The surface covered by this nanobody, on a YCII-related domain-containing protein from the Terrabacteria group, comprised one face of a helix, the loop leading into it, and neighboring strands rich in nonpolar side chains.

Target sequence: MKFLISVIDDLSNSGTPAEMEAINAFNDGLRNNGQWIFAWGLQAPETATVIDNRNGANTETGKPLFEAKENFSGLWLIEAADAETAKKLAYDASKACNRKVELRPLH

Starting nanobody: QWQLVESGGGLVQAGGSLRLSCTASGFTFSDSDNGWYRQTAGNEREWVAFINRGGTIKYADSVKGRFTISRDNAKNTVYLQMNSLKPEDTAVYYCAAFIYEIFDISWGQGTPVTVSS

Residues are numbered sequentially along each chain, not by an antibody scheme. At the start, the binder's framework and CDR2 covered the target from G15 to E21, while CDR3 lay between the target's helix and its strand residues W40 and G41. All structures and effects described here were computed rather than measured in experiments.

## Variant 1: K58D and F103W

The binder's K58, in CDR2, only grazed target T16 and P17. F103, in CDR3, rested against target I23, W76 and C97, with a backbone hydrogen bond to N27. Together, K58D and F103W came out ahead in the prediction and gave the new working design.

W103 kept those contacts and also reached target V7, A39 and R99, whereas D58 made no lasting contact. The larger ring probably filled a mostly nonpolar pocket more completely, though this variant did not separate the mutations.

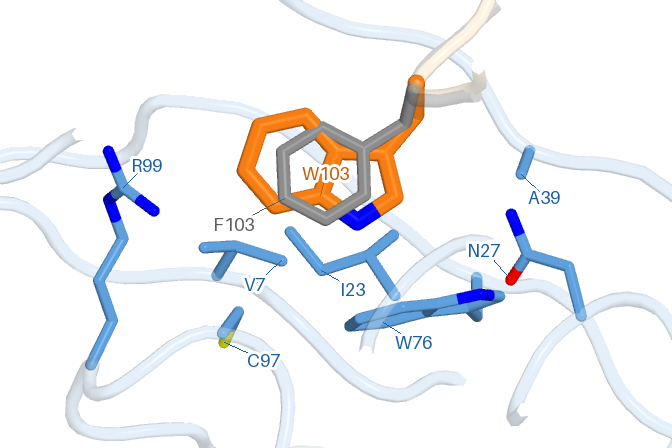
F103W is shown with the old side chain in gray, the new one in orange, and target residues including V7, I23, W76 and C97 in blue. These views use one predicted model apiece and draw its polar contacts as dashes; only those that persist from model to model count as bonds in the text.

## Variant 2: D58S and F98Q

D58S replaced a binder residue with no steady partner, and F98Q replaced a CDR3 ring lying against target M20 and I23. The pair was computed to be favorable, and both were carried forward.

S58 brushed target P17, and Q98 retained only M20. Elsewhere, binder W2 and W103 gained contact with target W40, while binder D104 lost its hydrogen bond to target N24. Removing a bulky ring may have let CDR3 settle differently, but neither mutation can be credited alone.

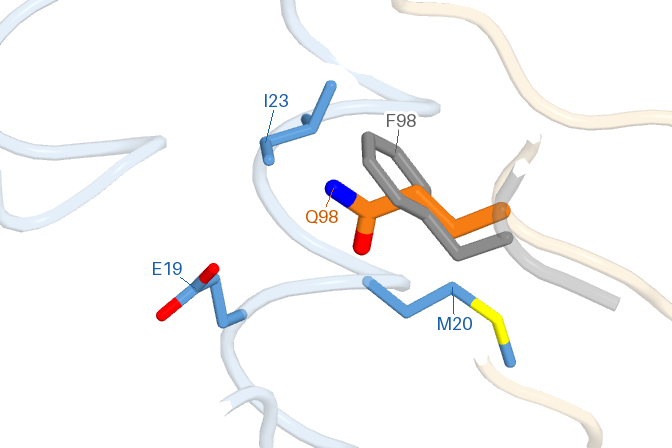
F98Q is shown beside target E19, M20 and I23.

## Variant 3: D33T and W103P

D33T changed a CDR1 residue at the fringe of target G15 and M20, and W103P changed the tryptophan in the pocket. This variant came out far behind the working design.

No reliable binding arrangement was predicted. Proline removes the large ring and constrains the backbone, a plausible cause, although D33T may have contributed.

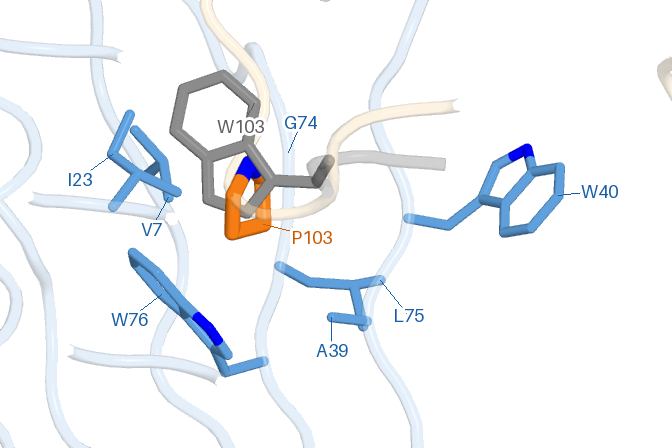
W103P is shown among target V7, I23, W40 and W76.

## Variant 4: W103F

The binder's W103 touched target V7, A39, W40, W76, C97 and R99. Made alone, the reversion W103F was computed to be strongly unfavorable.

The phenylalanine contacted only target W40, and the backbone bond to N27 disappeared, as did the one between binder E101 and target G41. This suggests that tryptophan both filled the pocket and helped position the surrounding loop.

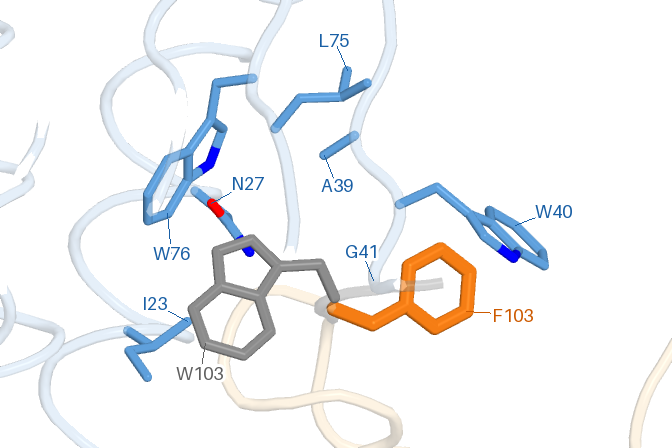
W103F is shown with target I23, N27, W40, G41 and W76.

## Variant 5: Q98Y

Q98Y put an aromatic ring where the binder's glutamine touched target M20. The prediction placed it far behind, so Q98 stayed.

Y98 reached both M20 and I23 of the target, while binder N52 lost its packing against target G15. These contacts hardly explain so large a setback; the rigid ring or its hydroxyl may have fitted poorly against the helix.

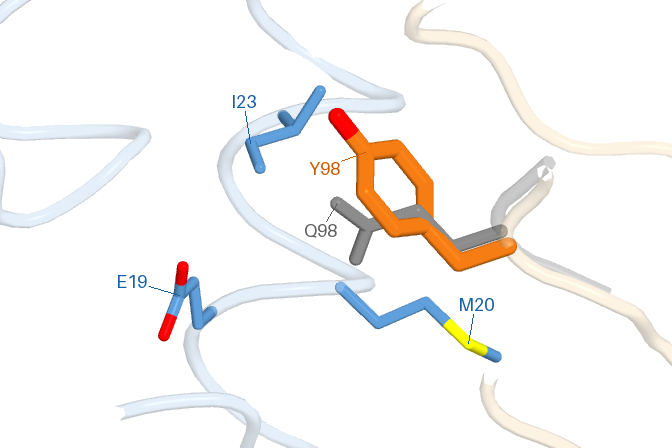
Q98Y is shown next to target E19, M20 and I23.

## Variant 6: F50T and W103Y

The binder's F50, in CDR2, spanned target G15, T16, P17 and M20, while W103 occupied the pocket. Combining F50T with W103Y was computed to be highly unfavorable.

The nanobody could not be placed on the target with confidence. Shrinking both aromatic residues may have loosened separate parts of the interface at once.

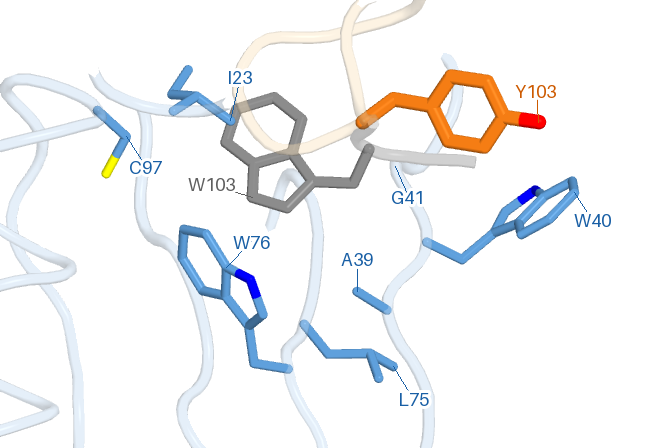
W103Y is shown amid target I23, A39, W40, W76 and C97.

## Variant 7: Q98L

Q98L exchanged the binder's glutamine against target M20 for a nonpolar residue of similar size. It came out ahead in the prediction and joined the working design.

L98 contacted both M20 and I23 on the target helix. Phenylalanine and tyrosine had reached the same residues, so leucine's advantage probably lay in matching this hydrophobic patch without the bulk of a ring.

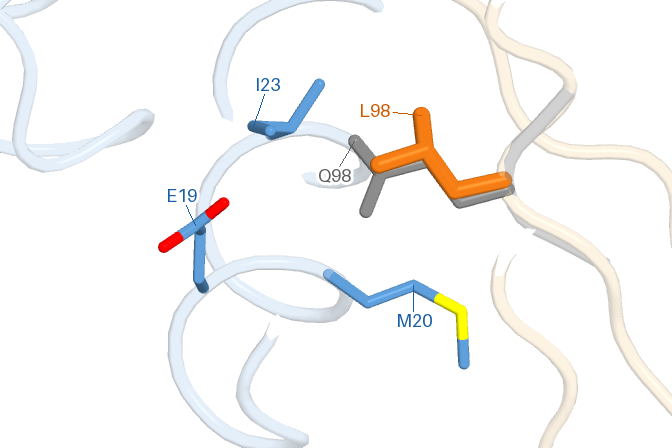
Q98L is shown alongside target E19, M20 and I23.

## Variant 8: I99G and W103F

I99G removed a CDR3 side chain with no stable target contact, and W103F shrank the ring in the pocket. In the prediction, the pair fell far behind the working design.

F103 kept much of the pocket this time but missed target I23 and R99, and binder W107 lost its hold on target N24. Glycine may have added unhelpful flexibility, though W103F had already been costly alone.

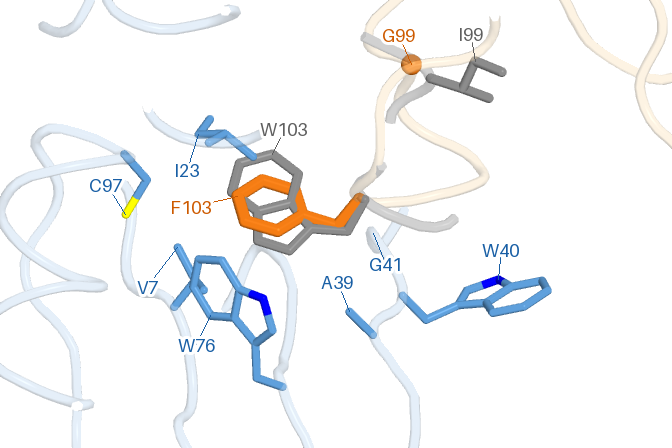
W103F and I99G are shown with target V7, I23, W40, W76 and C97.

## Variant 9: W103I

W103I substituted a branched aliphatic side chain for the binder's ring, which reached target V7, I23 and C97, among others. The computed effect was strongly unfavorable.

I103 kept the backbone bond to target N27 but lay against W40, G41, G74 and W76, leaving much of the pocket untouched. Hydrophobicity apparently could not make up for lost size and shape.

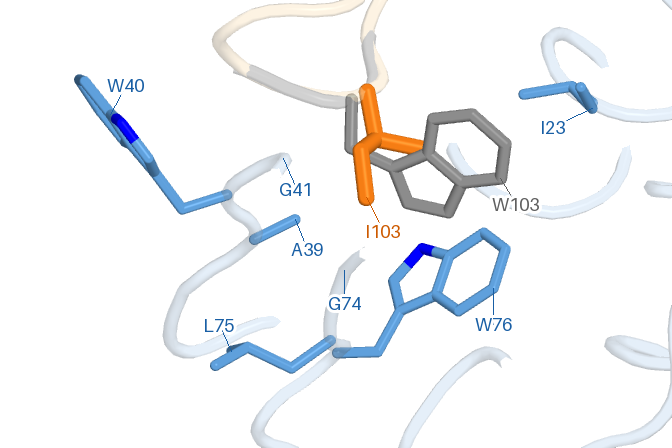
W103I is shown near target W40, G41, G74 and W76.

## Variant 10: Y100R

The binder's Y100, in CDR3, formed a backbone-to-backbone hydrogen bond with target G41. Y100R came out far behind in the prediction.

The bond survived, but the new arginine sat near target R99, and binder W103 lost contact with target C97. Repulsion between the positive charges is a likely explanation.

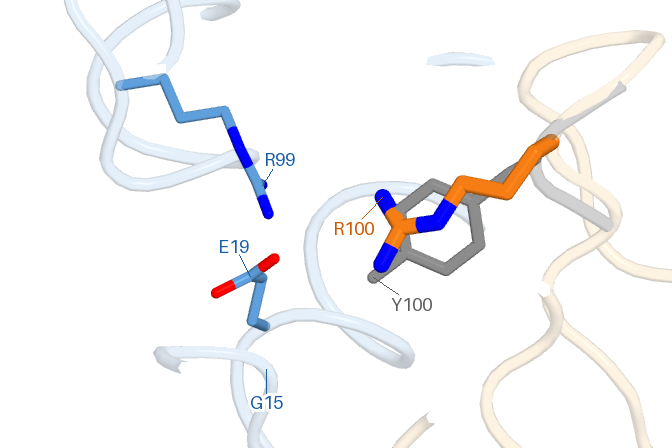
Y100R is shown with target G15, E19 and R99.

## Variant 11: S58D and W103Y

S58D altered a binder residue that skimmed target P17, and W103Y replaced the pocket tryptophan. The combination was computed to be unfavorable and was not kept.

D58 remained peripheral. Y103 touched target V7, W76 and C97 and hydrogen-bonded to R99, but no longer reached I23, A39 or W40. The new bond may have partly offset the lost packing, although the share due to S58D is unknown.

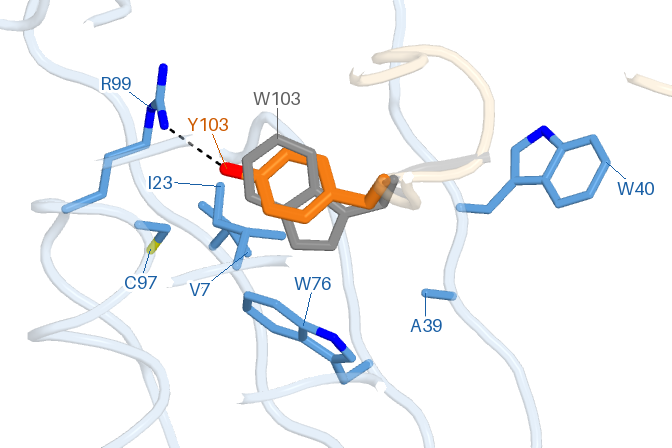
W103Y is shown among target V7, I23, W76, C97 and R99.

## Variant 12: I102Y

I102Y enlarged a CDR3 residue that leaned on target W40. The prediction was essentially unchanged, and the working design kept isoleucine.

Y102 also lay against target W40, while binder W2 lost contact with it. The extra bulk seemed to bring no net benefit.

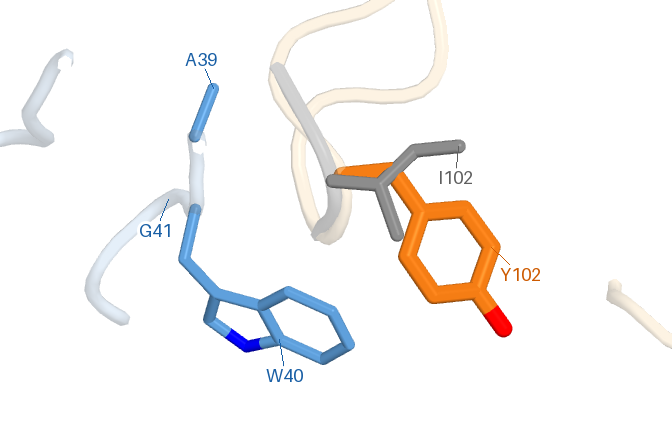
I102Y is shown beside target A39, W40 and G41.

## Variant 13: D104Y

The binder's D104, in CDR3, made a hydrogen bond to target N27 and a salt bridge with R31. With D104Y, the variant came out far behind in the prediction.

Tyrosine made neither interaction and only brushed R31, and binder W2 and W103 lost contact with target W40. A short, negatively charged side chain probably suited this polar stretch of helix much better.

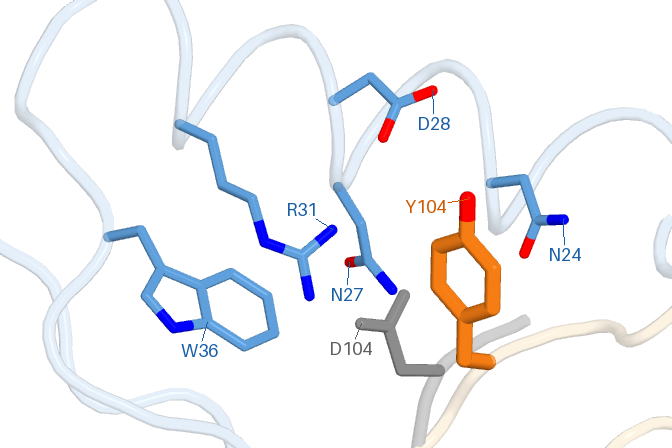
D104Y is shown with target N24, N27, D28 and R31.

## Variant 14: I102V and I105V

I102V and I105V each trimmed a CDR3 isoleucine, the former against target W40 and the latter against I23 and N24. The variant came out about level in the prediction and was not adopted.

V102 still touched target W40, and V105 met M20 and N24. Both sites appeared to tolerate a slightly smaller nonpolar residue.

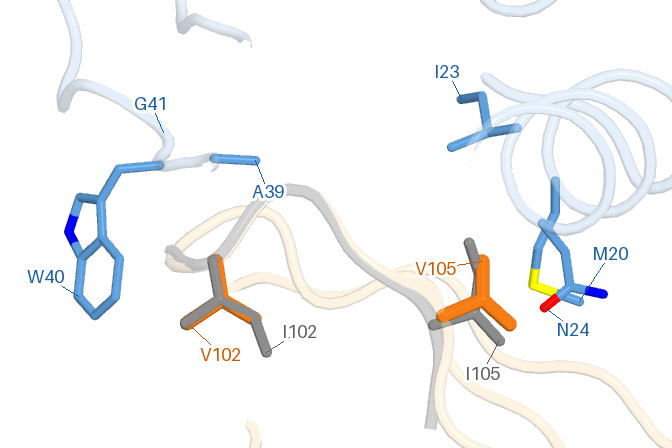
I102V and I105V are shown near target M20, I23, N24 and W40.

## Variant 15: F50Q and E101W

F50Q replaced the binder's ring over target G15, T16, P17 and M20. E101W changed a CDR3 residue that rested on target W40 and made backbone hydrogen bonds with W40 and G41. Together they were computed to be unfavorable.

W101 preserved the glutamate's contacts. Q50 bonded to the backbone of target T16 and touched P17 but lost G15 and M20, and binder Y37 lost its M20 contact and its hydrogen bond to target E21. The losses suggest F50Q as the cause, but it was not tested alone.

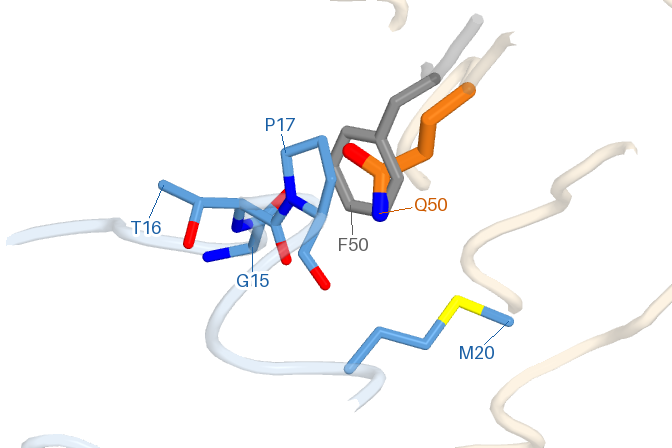
F50Q is shown with target G15, T16, P17 and M20.

## Variant 16: D33M and N52Y

The binder's D33 lightly touched target G15 and M20, while N52, in CDR2, sat against G15 and hydrogen-bonded to its backbone. D33M with N52Y came out far behind in the prediction.

No dependable model of the complex emerged. Larger side chains may have crowded the target loop, but there were no contacts to confirm this.

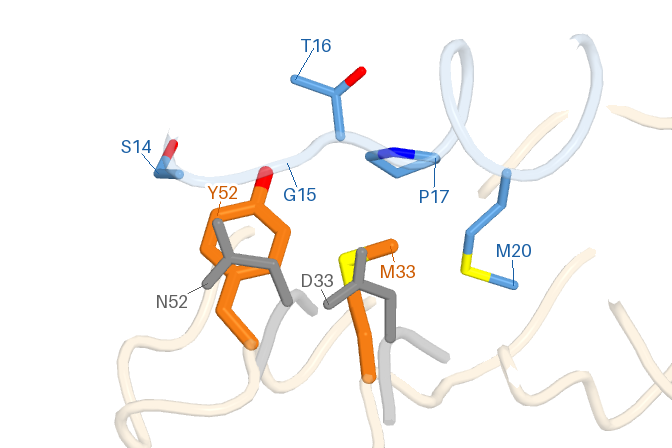
N52Y and D33M are shown beside target S14, G15, T16, P17 and M20.

## The resulting design

Variant 7 was the best overall, carrying K58S, F98L and F103W relative to the start. It came out far ahead of the starting nanobody in the prediction, with a confidently modelled interface.

Final nanobody: QWQLVESGGGLVQAGGSLRLSCTASGFTFSDSDNGWYRQTAGNEREWVAFINRGGTISYADSVKGRFTISRDNAKNTVYLQMNSLKPEDTAVYYCAALIYEIWDISWGQGTPVTVSS

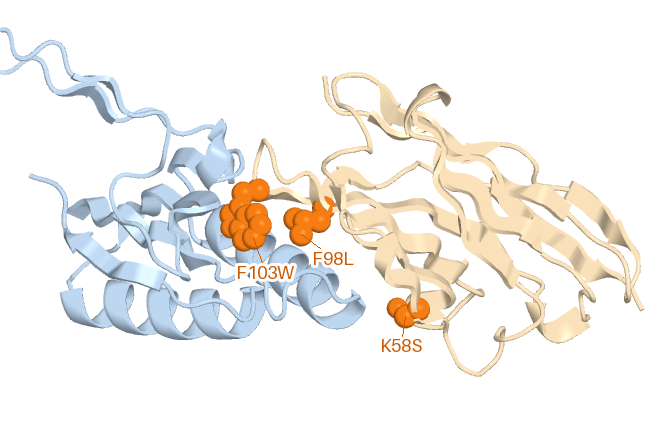
The whole final complex is shown with the target in pale blue, the binder in pale orange, and side chains that differ from the start as orange spheres.

## What this target wants from a binder

Above all, the predictions favored tryptophan at binder position 103, in the pocket lined by target V7, I23, A39, W40, W76 and C97. They also favored leucine at 98 against target M20 and I23, and aspartate at 104 facing target N27 and R31. Backbone bonds from binder positions 100 and 101 held the target strand at G41. Keeping binder F50 and N52 over the target loop also appeared preferable, though that evidence came only from paired mutations.

Binder position 102 accepted tyrosine, and 102 and 105 together accepted valine, without predicted gain. The changes to avoid, according to the predictions, were a smaller residue at 103, a bulky ring such as tyrosine at 98 or 104, and a positive charge at 100, close to the target's R99.